# Fitting a helical minibinder to ribosomal protein uL10

A surface rich in leucine, valine and methionine offers a binder plenty to pack against, but few directional interactions to fix its position. The site studied here, on the bacterial large ribosomal subunit protein uL10, combined such a surface with several charged side chains. The chemical problem was to cover the nonpolar patches without stranding polar groups.

Target sequence, possibly a single domain of the protein: MAEEKKPQRIAKERKVEKIREKMHSASSIILSDYRGLDVEEMSNLRRRLRGEGIEYEVIKNTLIRLAVKGERYEEGLLPYLKGPTAIAFGYEDPLGGVKILTNFSRKHEALSVKVGIVEGRLIDRERIKELACLPSYEGLLSLVTFMIKSPLPGLVNVLKGNMRNLVFTLKNIGAVKEGTTENTEP

Starting minibinder, 67 residues: GDEERQAIIEQLRAANKEAVALIKAGNPAGMEKLLLVYAGLAEVLEGDEQEPTFRQFHREFVRDLLA

Predicted starting complex, target first:
């Protein structure tokens, strides 16, 4: 009989399975080193992440290695599994966790972002910093709402007047930026 | 009709990809174009379609930017 194998092994296999499920469902997965954060800082970070629906969990590196076995990004991820690791799992917004962790690490040097997997791609810390500069989903909606309420831009008037004109305007914005106006206008 | 509306949504999807290309090239018109895509979606979409479609476009933007 093999029943002594073991509550420890069964529990480990269940943890690995859950981690694997989360990694497959998540749109963003950000690994960080959290050593040196005090209890209040960690509580603050967890609260911010929870407000965006982002799970943040301390996971042993051995479990992470097992959970990513067979993934395309496995080899690229393994070198980052040094020292303690916490993972942020973002499900709906691929940038929410990226922005929160990057901004938090700027203010709290004890938090260090290791690496991320965003929309299935492995990205290093420098690339994560670049992504953090992009608008989140909610940020984008706020900017769009502000732009629509502006009393001025002709682009907003195009939106209200004719959807065909909107598509035409979008196609032309990048095209007229350059020296098509080098002769002064008459 | 609904067919013309769907065609406009597909044109906005193409514009979303063009915005990505402009942003990758460092062209400031890229962000402007991106915002107009979402403003156009807000005009074309009603009710329960708005949030799922906006989220889809945002994920495509991020995915294409990383490609």
């Amino acid at each position: 009989m093999a029943e002594e194998k073991k509550p420890q092994r069964i529990a480990k296999e269940r943890k690995v399975e859950k981690i694997r499920e989360k990694m497959h469902s998540a749109s963003s997965i950000i690994l960080s080193d959290y050593r040196g954060l005090d209890v209040e800082e960690m509580s603050n970070l967890r609260r911010r992440l929870r407000g965006e629906g982002i799970e943040y969990e301390v996971i042993k590196n051995t479990l992470i290695r097992l959970a990513v076995k067979g993934e395309r990004y496995e080899e690229g991820l393994l070198p980052y599994l040094k020292g303690p690791t916490a993972i942020a799992f973002g499900y709906e917004d691929p940038l929410g966790g990226v922005k929160i962790l990057t901004n938090f690490s700027r203010k709290h040097e004890a938090l260090s972002v290791k690496v991320g997997i965003v929309e299935g791609r492995l990205i290093d810390r420098e690339r994560i910093k670049e992504l953090a500069c992009l608008p989140s989903y909610e940020g984008l909606l706020s900017l769009v709402t502000f732009m629509i309420k502006s009393p001025l831009p002709g682009l907003v008037n195009v939106l209200k007047g004719n959807m065909r004109n909107l598509v035409f305007t979008l196609k032309n914005i990048g095209a007229v930026k350059e020296g098509t106006t080098e002769n002064t206008e008459p | 009709g609904d067919e013309e509306r769907q065609a406009i949504i597909e044109q906005l999807r193409a514009a979303n990809k063009e915005a990505v290309a402009l942003i990758k090239a460092g062209n400031p018109a890229g962000m402007e174009k991106l915002l107009l895509v979402y403003a156009g979606l807000a005009e074309v979409l009603e009710g329960d379609e708005q949030e799922p479609t906006f989220r889809q476009f945002h994920r495509e933007f991020v995915r294409d930017l990383l490609a």

All structures and effects described here were predicted by modelling, and none was checked by experiment.

The binder's first two helices lay against the target stretch from Pro135 to Lys177, while its third helix reached target Glu92, Pro94, Glu119 and their neighbours. Substitutions always refer to the binder. Each mutant was built on and compared with the parent, meaning the best design up to that point.

## Mutant 1: p.Lys33Met and p.Ala39Asn

Combining p.Lys33Met with p.Ala39Asn left predicted affinity about the same, and the parent was kept. In helix 2, Lys33 had packed against target Leu170 and hydrogen-bonded to its backbone, whereas Met33 found no stable partner. Position 39 moved from target Leu159 to Met147. The binder shifted and helix 1 lost contacts, so this arrangement appeared to have some freedom.

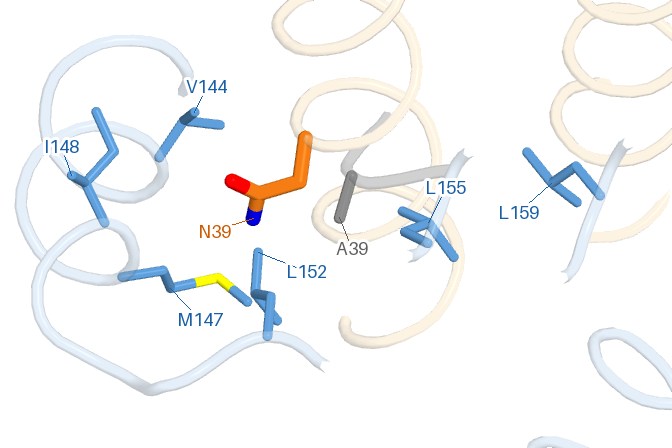
The p.Ala39Asn site near target Met147 and Leu159, with the old side chain in gray, the new one in orange and target residues in blue. Throughout, dashed lines are the polar contacts of just the one model drawn; a bond that most other predictions lack is treated as absent in the text.

## Mutant 2: p.Tyr38Phe

Predicted affinity increased with p.Tyr38Phe, and this mutant became the parent. Tyr38, in helix 2, had rested on target Leu140 and Val144. Phe38 kept only Leu140, while binder Leu36 gained a contact with target Ile173. Removing the hydroxyl plausibly spared the cost of placing a polar group against hydrocarbon, while preserving the aromatic ring.

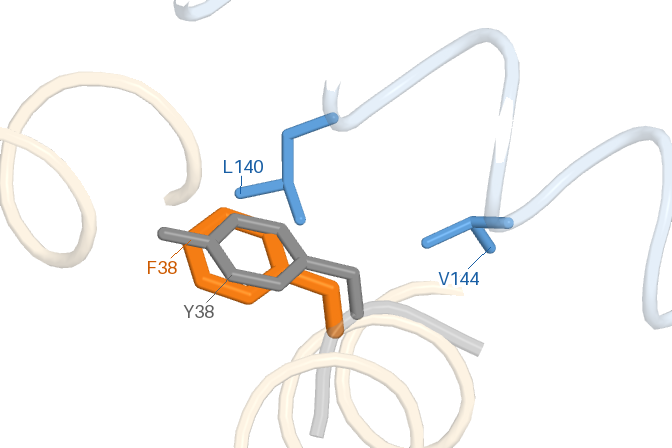
The p.Tyr38Phe substitution beside target Leu140 and Val144.

## Mutant 3: p.His58Met

The p.His58Met substitution caused a large decrease in predicted affinity and was discarded. His58, in helix 3, had nestled among target Pro94, Leu95, Ser136 and Tyr137 and hydrogen-bonded to the backbone of Pro135. Methionine retained most of the packing but lost Pro94 and the hydrogen bond. The pocket probably needed a compact ring able to donate that bond.

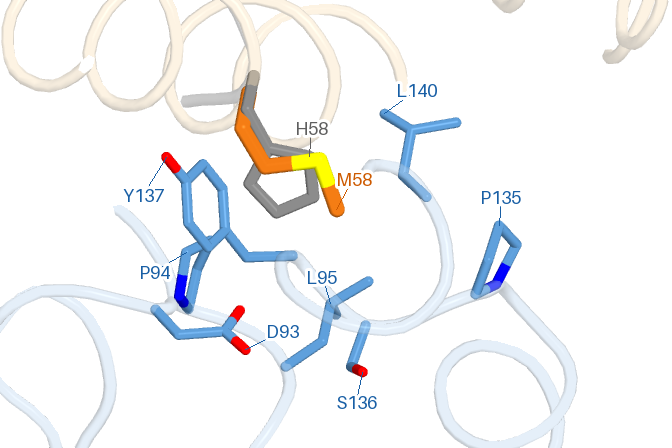
The p.His58Met substitution among target Pro94, Leu95, Pro135, Ser136 and Tyr137.

## Mutant 4: p.Lys33Leu and p.Leu35Ile

With p.Lys33Leu and p.Leu35Ile, predicted affinity was essentially unchanged, and the pair was not retained. Leu33 still touched target Leu170 but could not form lysine's hydrogen bond. Ile35 added target Met147 to the existing Leu143 contact, and the binder shifted. As in mutant 1, the Lys33 bond seemed dispensable, although the accompanying substitution could have masked its loss.

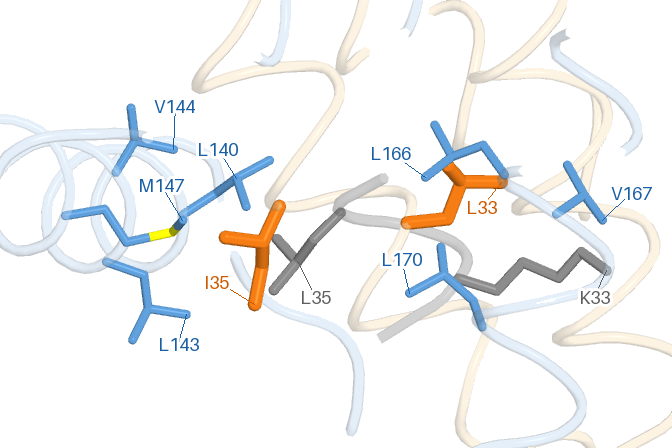
The p.Leu35Ile and p.Lys33Leu substitutions near target Leu143, Met147 and Leu170.

## Mutant 5: p.Leu35Ile

On its own, p.Leu35Ile made no appreciable difference to predicted affinity, so the parent stayed. Leucine had packed against target Leu143, and isoleucine also reached Val144 and Met147. Both isomers apparently suited this nonpolar patch, and touching more residues did not in itself bring a gain.

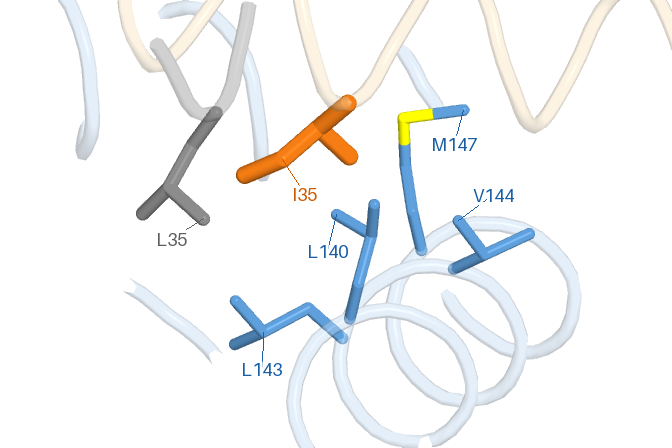
The p.Leu35Ile substitution facing target Leu143, Val144 and Met147.

## Mutant 6: p.Arg55Gln and p.Phe61Ser

Predicted affinity decreased when p.Arg55Gln was paired with p.Phe61Ser, and both were dropped. Gln55 kept arginine's contact with target Tyr137 but lost its salt bridge to Glu92. Further along helix 3, the small Ser61 only grazed target Leu134, which phenylalanine had covered. Either the missing charge or the reduced packing could have been responsible, and other contacts rearranged too.

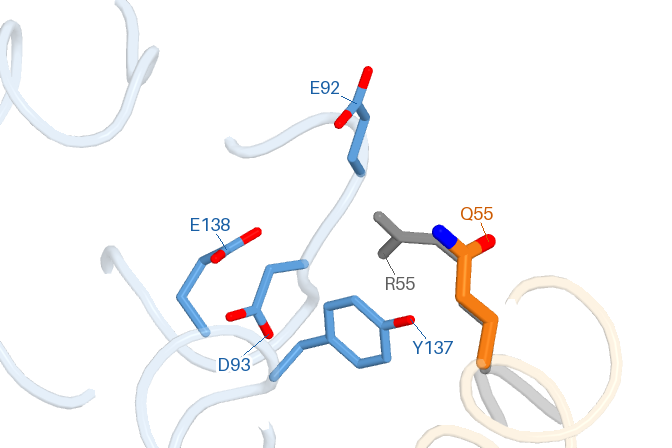
The p.Arg55Gln substitution near target Glu92, Tyr137 and Glu138.

## Mutant 7: p.Asn27Ala and p.Phe61Ile

The pair p.Asn27Ala and p.Phe61Ile held predicted affinity roughly level and was not carried forward. Asn27, in a binder loop, had only brushed target Lys177, and alanine made no lasting contact. Ile61 largely lost the packing against target Leu134. That tolerance hinted that Arg55 mattered more in mutant 6, though serine is smaller and more polar than isoleucine.

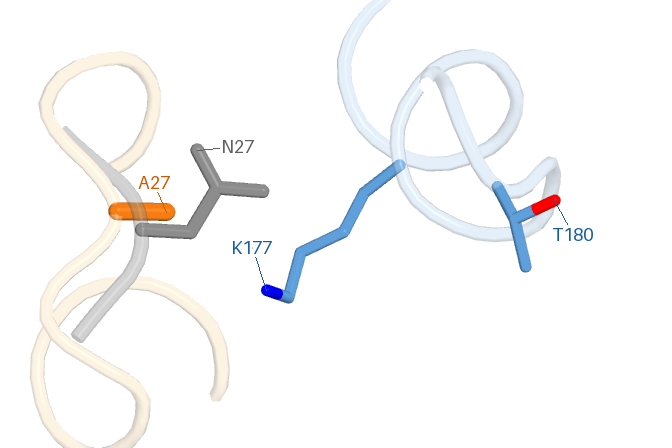
The p.Asn27Ala substitution near target Lys177 and Thr180.

## Mutant 8: p.Leu36Glu

Introducing p.Leu36Glu had little effect on predicted affinity, and the parent remained. Leu36 had packed against target Leu155, Leu170 and Ile173, whereas glutamate made only glancing contact with Met147. The binder shifted, losing helix 1 contacts and the Lys33 hydrogen bond. Repositioning may have avoided burying the charge, but the contacts did not explain why these losses cost so little.

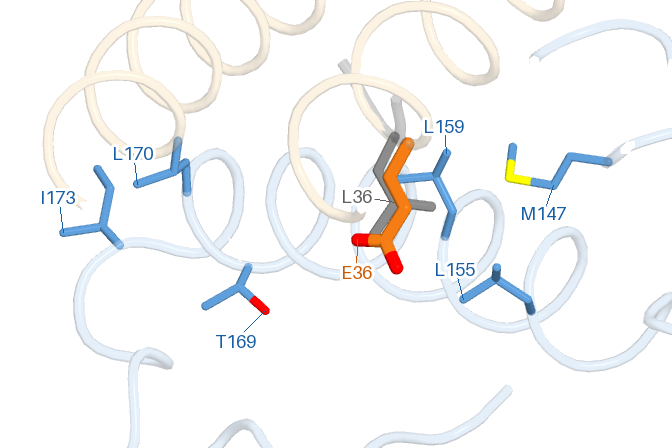
The p.Leu36Glu substitution near target Met147, Leu155, Leu170 and Ile173.

## Mutant 9: p.Val37Leu and p.Arg63Glu

Together, p.Val37Leu and p.Arg63Glu decreased predicted affinity sharply and were rejected. Val37 had scarcely reached target Leu170, and Leu37 had no consistent partner; neighbouring binder Leu36 also lost Leu170. In helix 3, the salt bridge from Arg63 to target Glu119 gave way to two closely spaced negative charges. Repulsion was the likelier cause, although this mutant did not separate the substitutions.

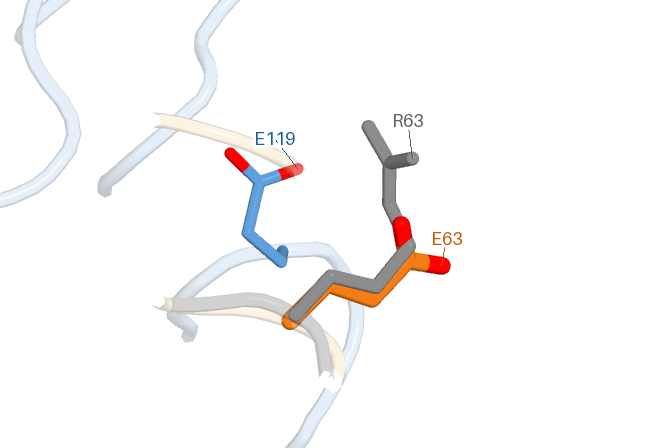
The p.Arg63Glu substitution next to target Glu119.

## Mutant 10: p.Ala21Glu

Predicted affinity hardly moved with p.Ala21Glu, which was set aside. Neither alanine nor glutamate at this helix 1 position made sustained contact with the target, so the added charge presumably had little to act on.

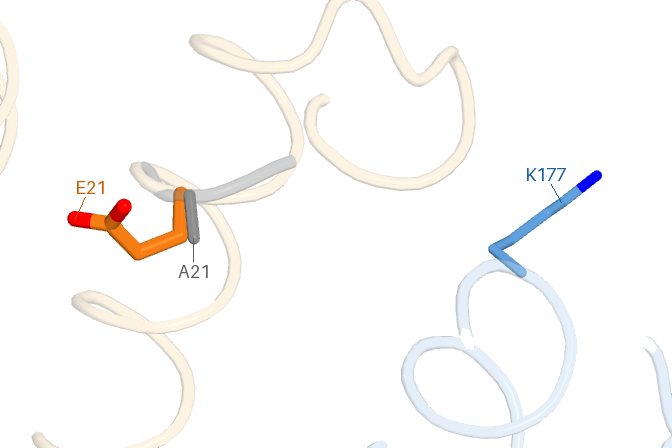
The p.Ala21Glu substitution with target Lys177.

## Mutant 11: p.Glu51Tyr

A large decrease in predicted affinity followed p.Glu51Tyr, so the parent was kept. Glu51, in helix 3, had sat near the like charge of target Glu92, while tyrosine packed against target Leu141. Exchanging apparent repulsion for packing would ordinarily look helpful, and the contacts did not account for the result.

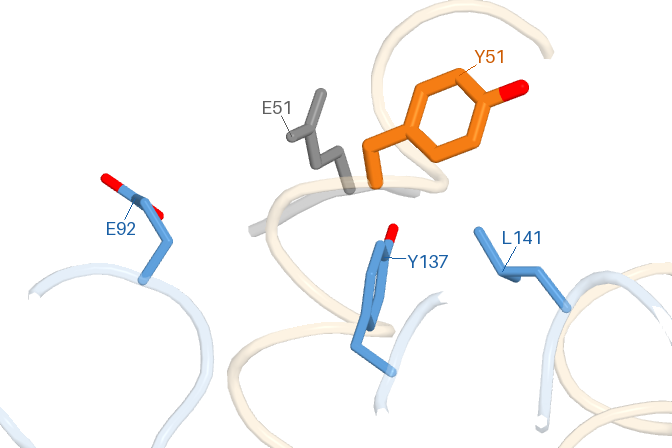
The p.Glu51Tyr substitution near target Glu92, Tyr137 and Leu141.

## Mutant 12: p.Gly40Ala

The p.Gly40Ala mutant roughly matched the parent in predicted affinity and did not replace it. Alanine's methyl group turned a marginal contact with target Leu166 into direct packing, and binder Ala39 reached target Ile148. There seemed to be room for a methyl in this part of helix 2, but little reward for adding it.

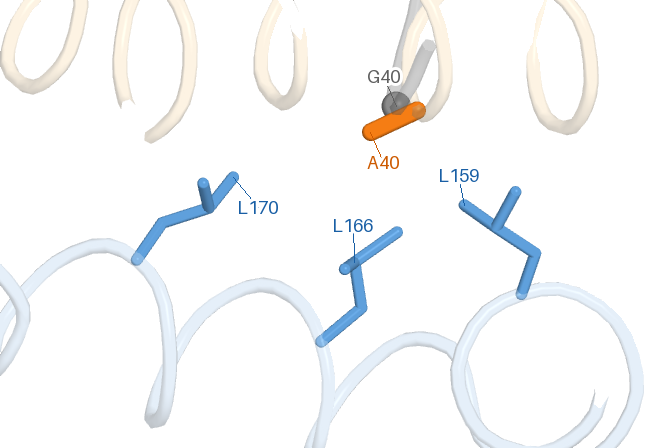
The p.Gly40Ala substitution near target Leu159, Leu166 and Leu170.

## Mutant 13: p.Phe38Lys and p.Arg63Tyr

Predicted affinity decreased steeply with p.Phe38Lys and p.Arg63Tyr, and neither was kept. The complex could not be modelled reliably, leaving the new contacts unknown. In the parent, Phe38 had packed against target Leu140 and Arg63 had paired with target Glu119. Putting a charge on the nonpolar patch and removing a salt bridge could each have contributed.

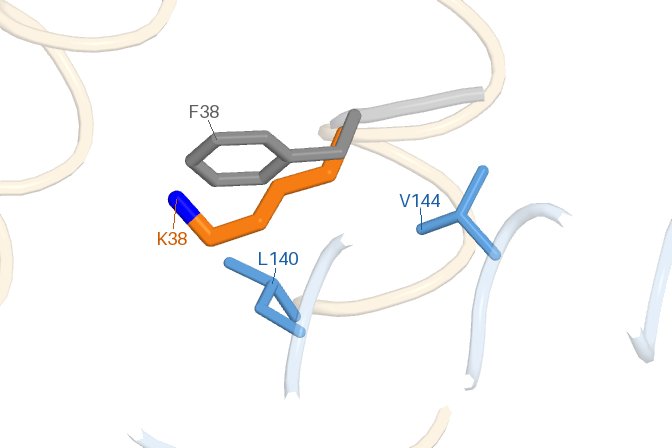
The p.Phe38Lys substitution laid onto the parent's pose, beside target Leu140 and Val144.

## Mutant 14: p.Ala39Ile

With p.Ala39Ile, predicted affinity stayed about where it was, as did the choice of parent. Alanine had touched target Leu159, while the larger isoleucine met Met147 and Ile148. Alongside the asparagine of mutant 1, this suggested that position 39 accepted varied side chains by changing partners.

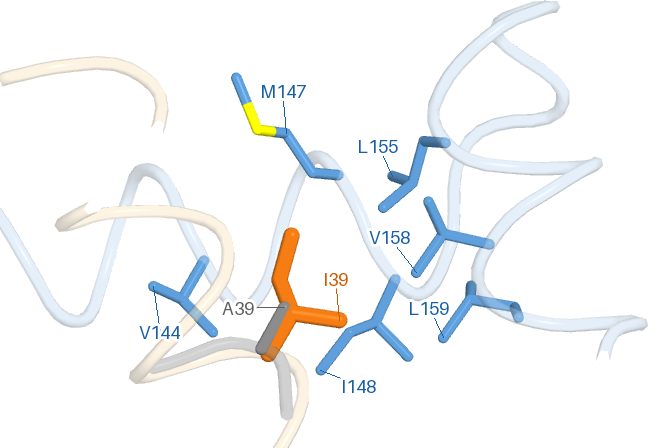
The p.Ala39Ile substitution among target Met147, Ile148 and Leu159.

## Mutant 15: p.Ala15Glu and p.Phe38Ile

Pairing p.Ala15Glu with p.Phe38Ile greatly decreased predicted affinity, and the mutant was discarded. In helix 1, alanine had lightly touched target Leu170, and glutamate just reached Leu166. Ile38 contacted target Val144 as well as Leu140, but the binder shifted and its Lys33 lost Leu170. Either the new charge near leucines or the missing aromatic ring might have been the cause.

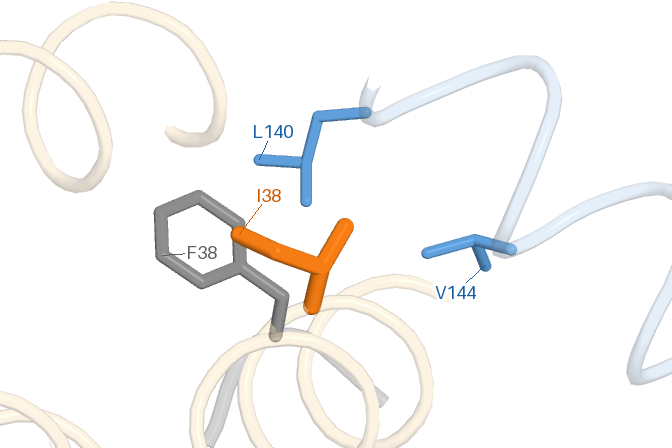
The p.Phe38Ile substitution beside target Leu140 and Val144.

## Mutant 16: p.Arg63Met

The single substitution p.Arg63Met decreased predicted affinity and was not adopted. Methionine still lay against target Glu119 but could not form a salt bridge. This pointed to arginine's positive charge as the useful feature, consistent with the larger decreases in the double mutants carrying glutamate or tyrosine here.

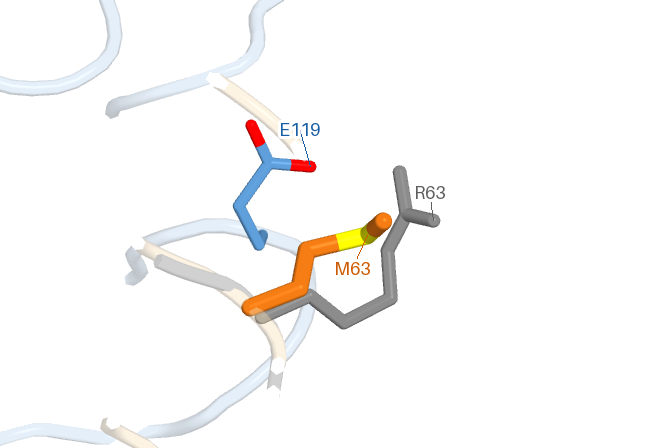
The p.Arg63Met substitution next to target Glu119.

## Mutant 17: p.Leu35Ile and p.Phe54Met

Combining p.Leu35Ile with p.Phe54Met increased predicted affinity, making this the new parent. Ile35 again extended from target Leu143 to Val144 and Met147. In helix 3, Met54 kept phenylalanine's contact with target Tyr137 but gave up Leu141, and binder Arg55 gained a salt bridge to target Glu138.

Because p.Leu35Ile alone had been neutral, the gain probably came from Met54 or from the combination. The flexible methionine may have let helix 3 settle closer to the acidic residues, but it was never tried alone.

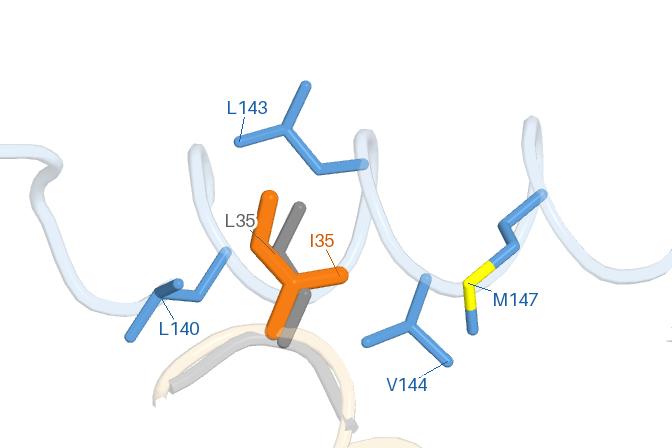
The p.Leu35Ile substitution against target Leu140, Leu143, Val144 and Met147.

## What the predictions favored at this site

The best design was mutant 17, carrying p.Leu35Ile, p.Tyr38Phe and p.Phe54Met. Its predicted affinity was much higher than that of the starting design, and its interface was modelled with confidence.

Final sequence: GDEERQAIIEQLRAANKEAVALIKAGNPAGMEKLILVFAGLAEVLEGDEQEPTMRQFHREFVRDLLA

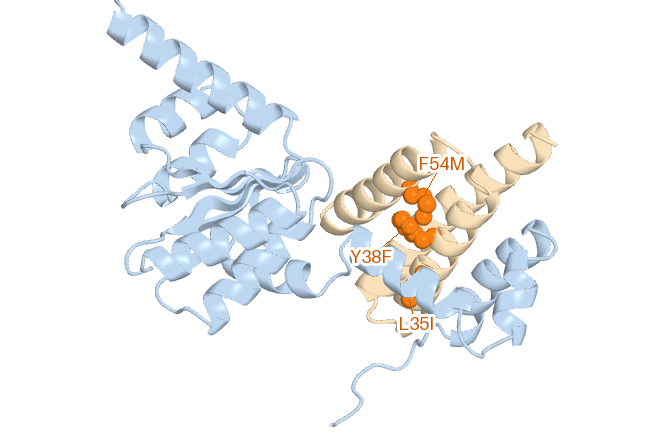
The final complex, with the target in pale blue, the binder in pale orange and side chains that differ from the start as orange spheres.

On helix 3, the predictions favored specific polar partners: binder His58 bonded to the backbone of target Pro135, and binder Arg63 paired with target Glu119. Binder Arg55 near target Glu92 and Glu138 also looked valuable, on less direct evidence. Binder Arg59, Val62, Leu65 and Leu66 completed this face but were never varied.

On helix 2, the predictions favored phenylalanine at binder position 38, against target Leu140, and leucine or isoleucine at 35, against target Leu143. Ile35 combined with Met54 gave the best result. Binder positions 21, 27, 33, 36, 39 and 40 tolerated the replacements tried, and extra packing alone earned little.

The clearest changes to avoid were methionine at binder position 58, tyrosine at 51 and loss of the positive charge at 63. Lysine and isoleucine at 38 were also suspect, though each appeared only alongside another substitution.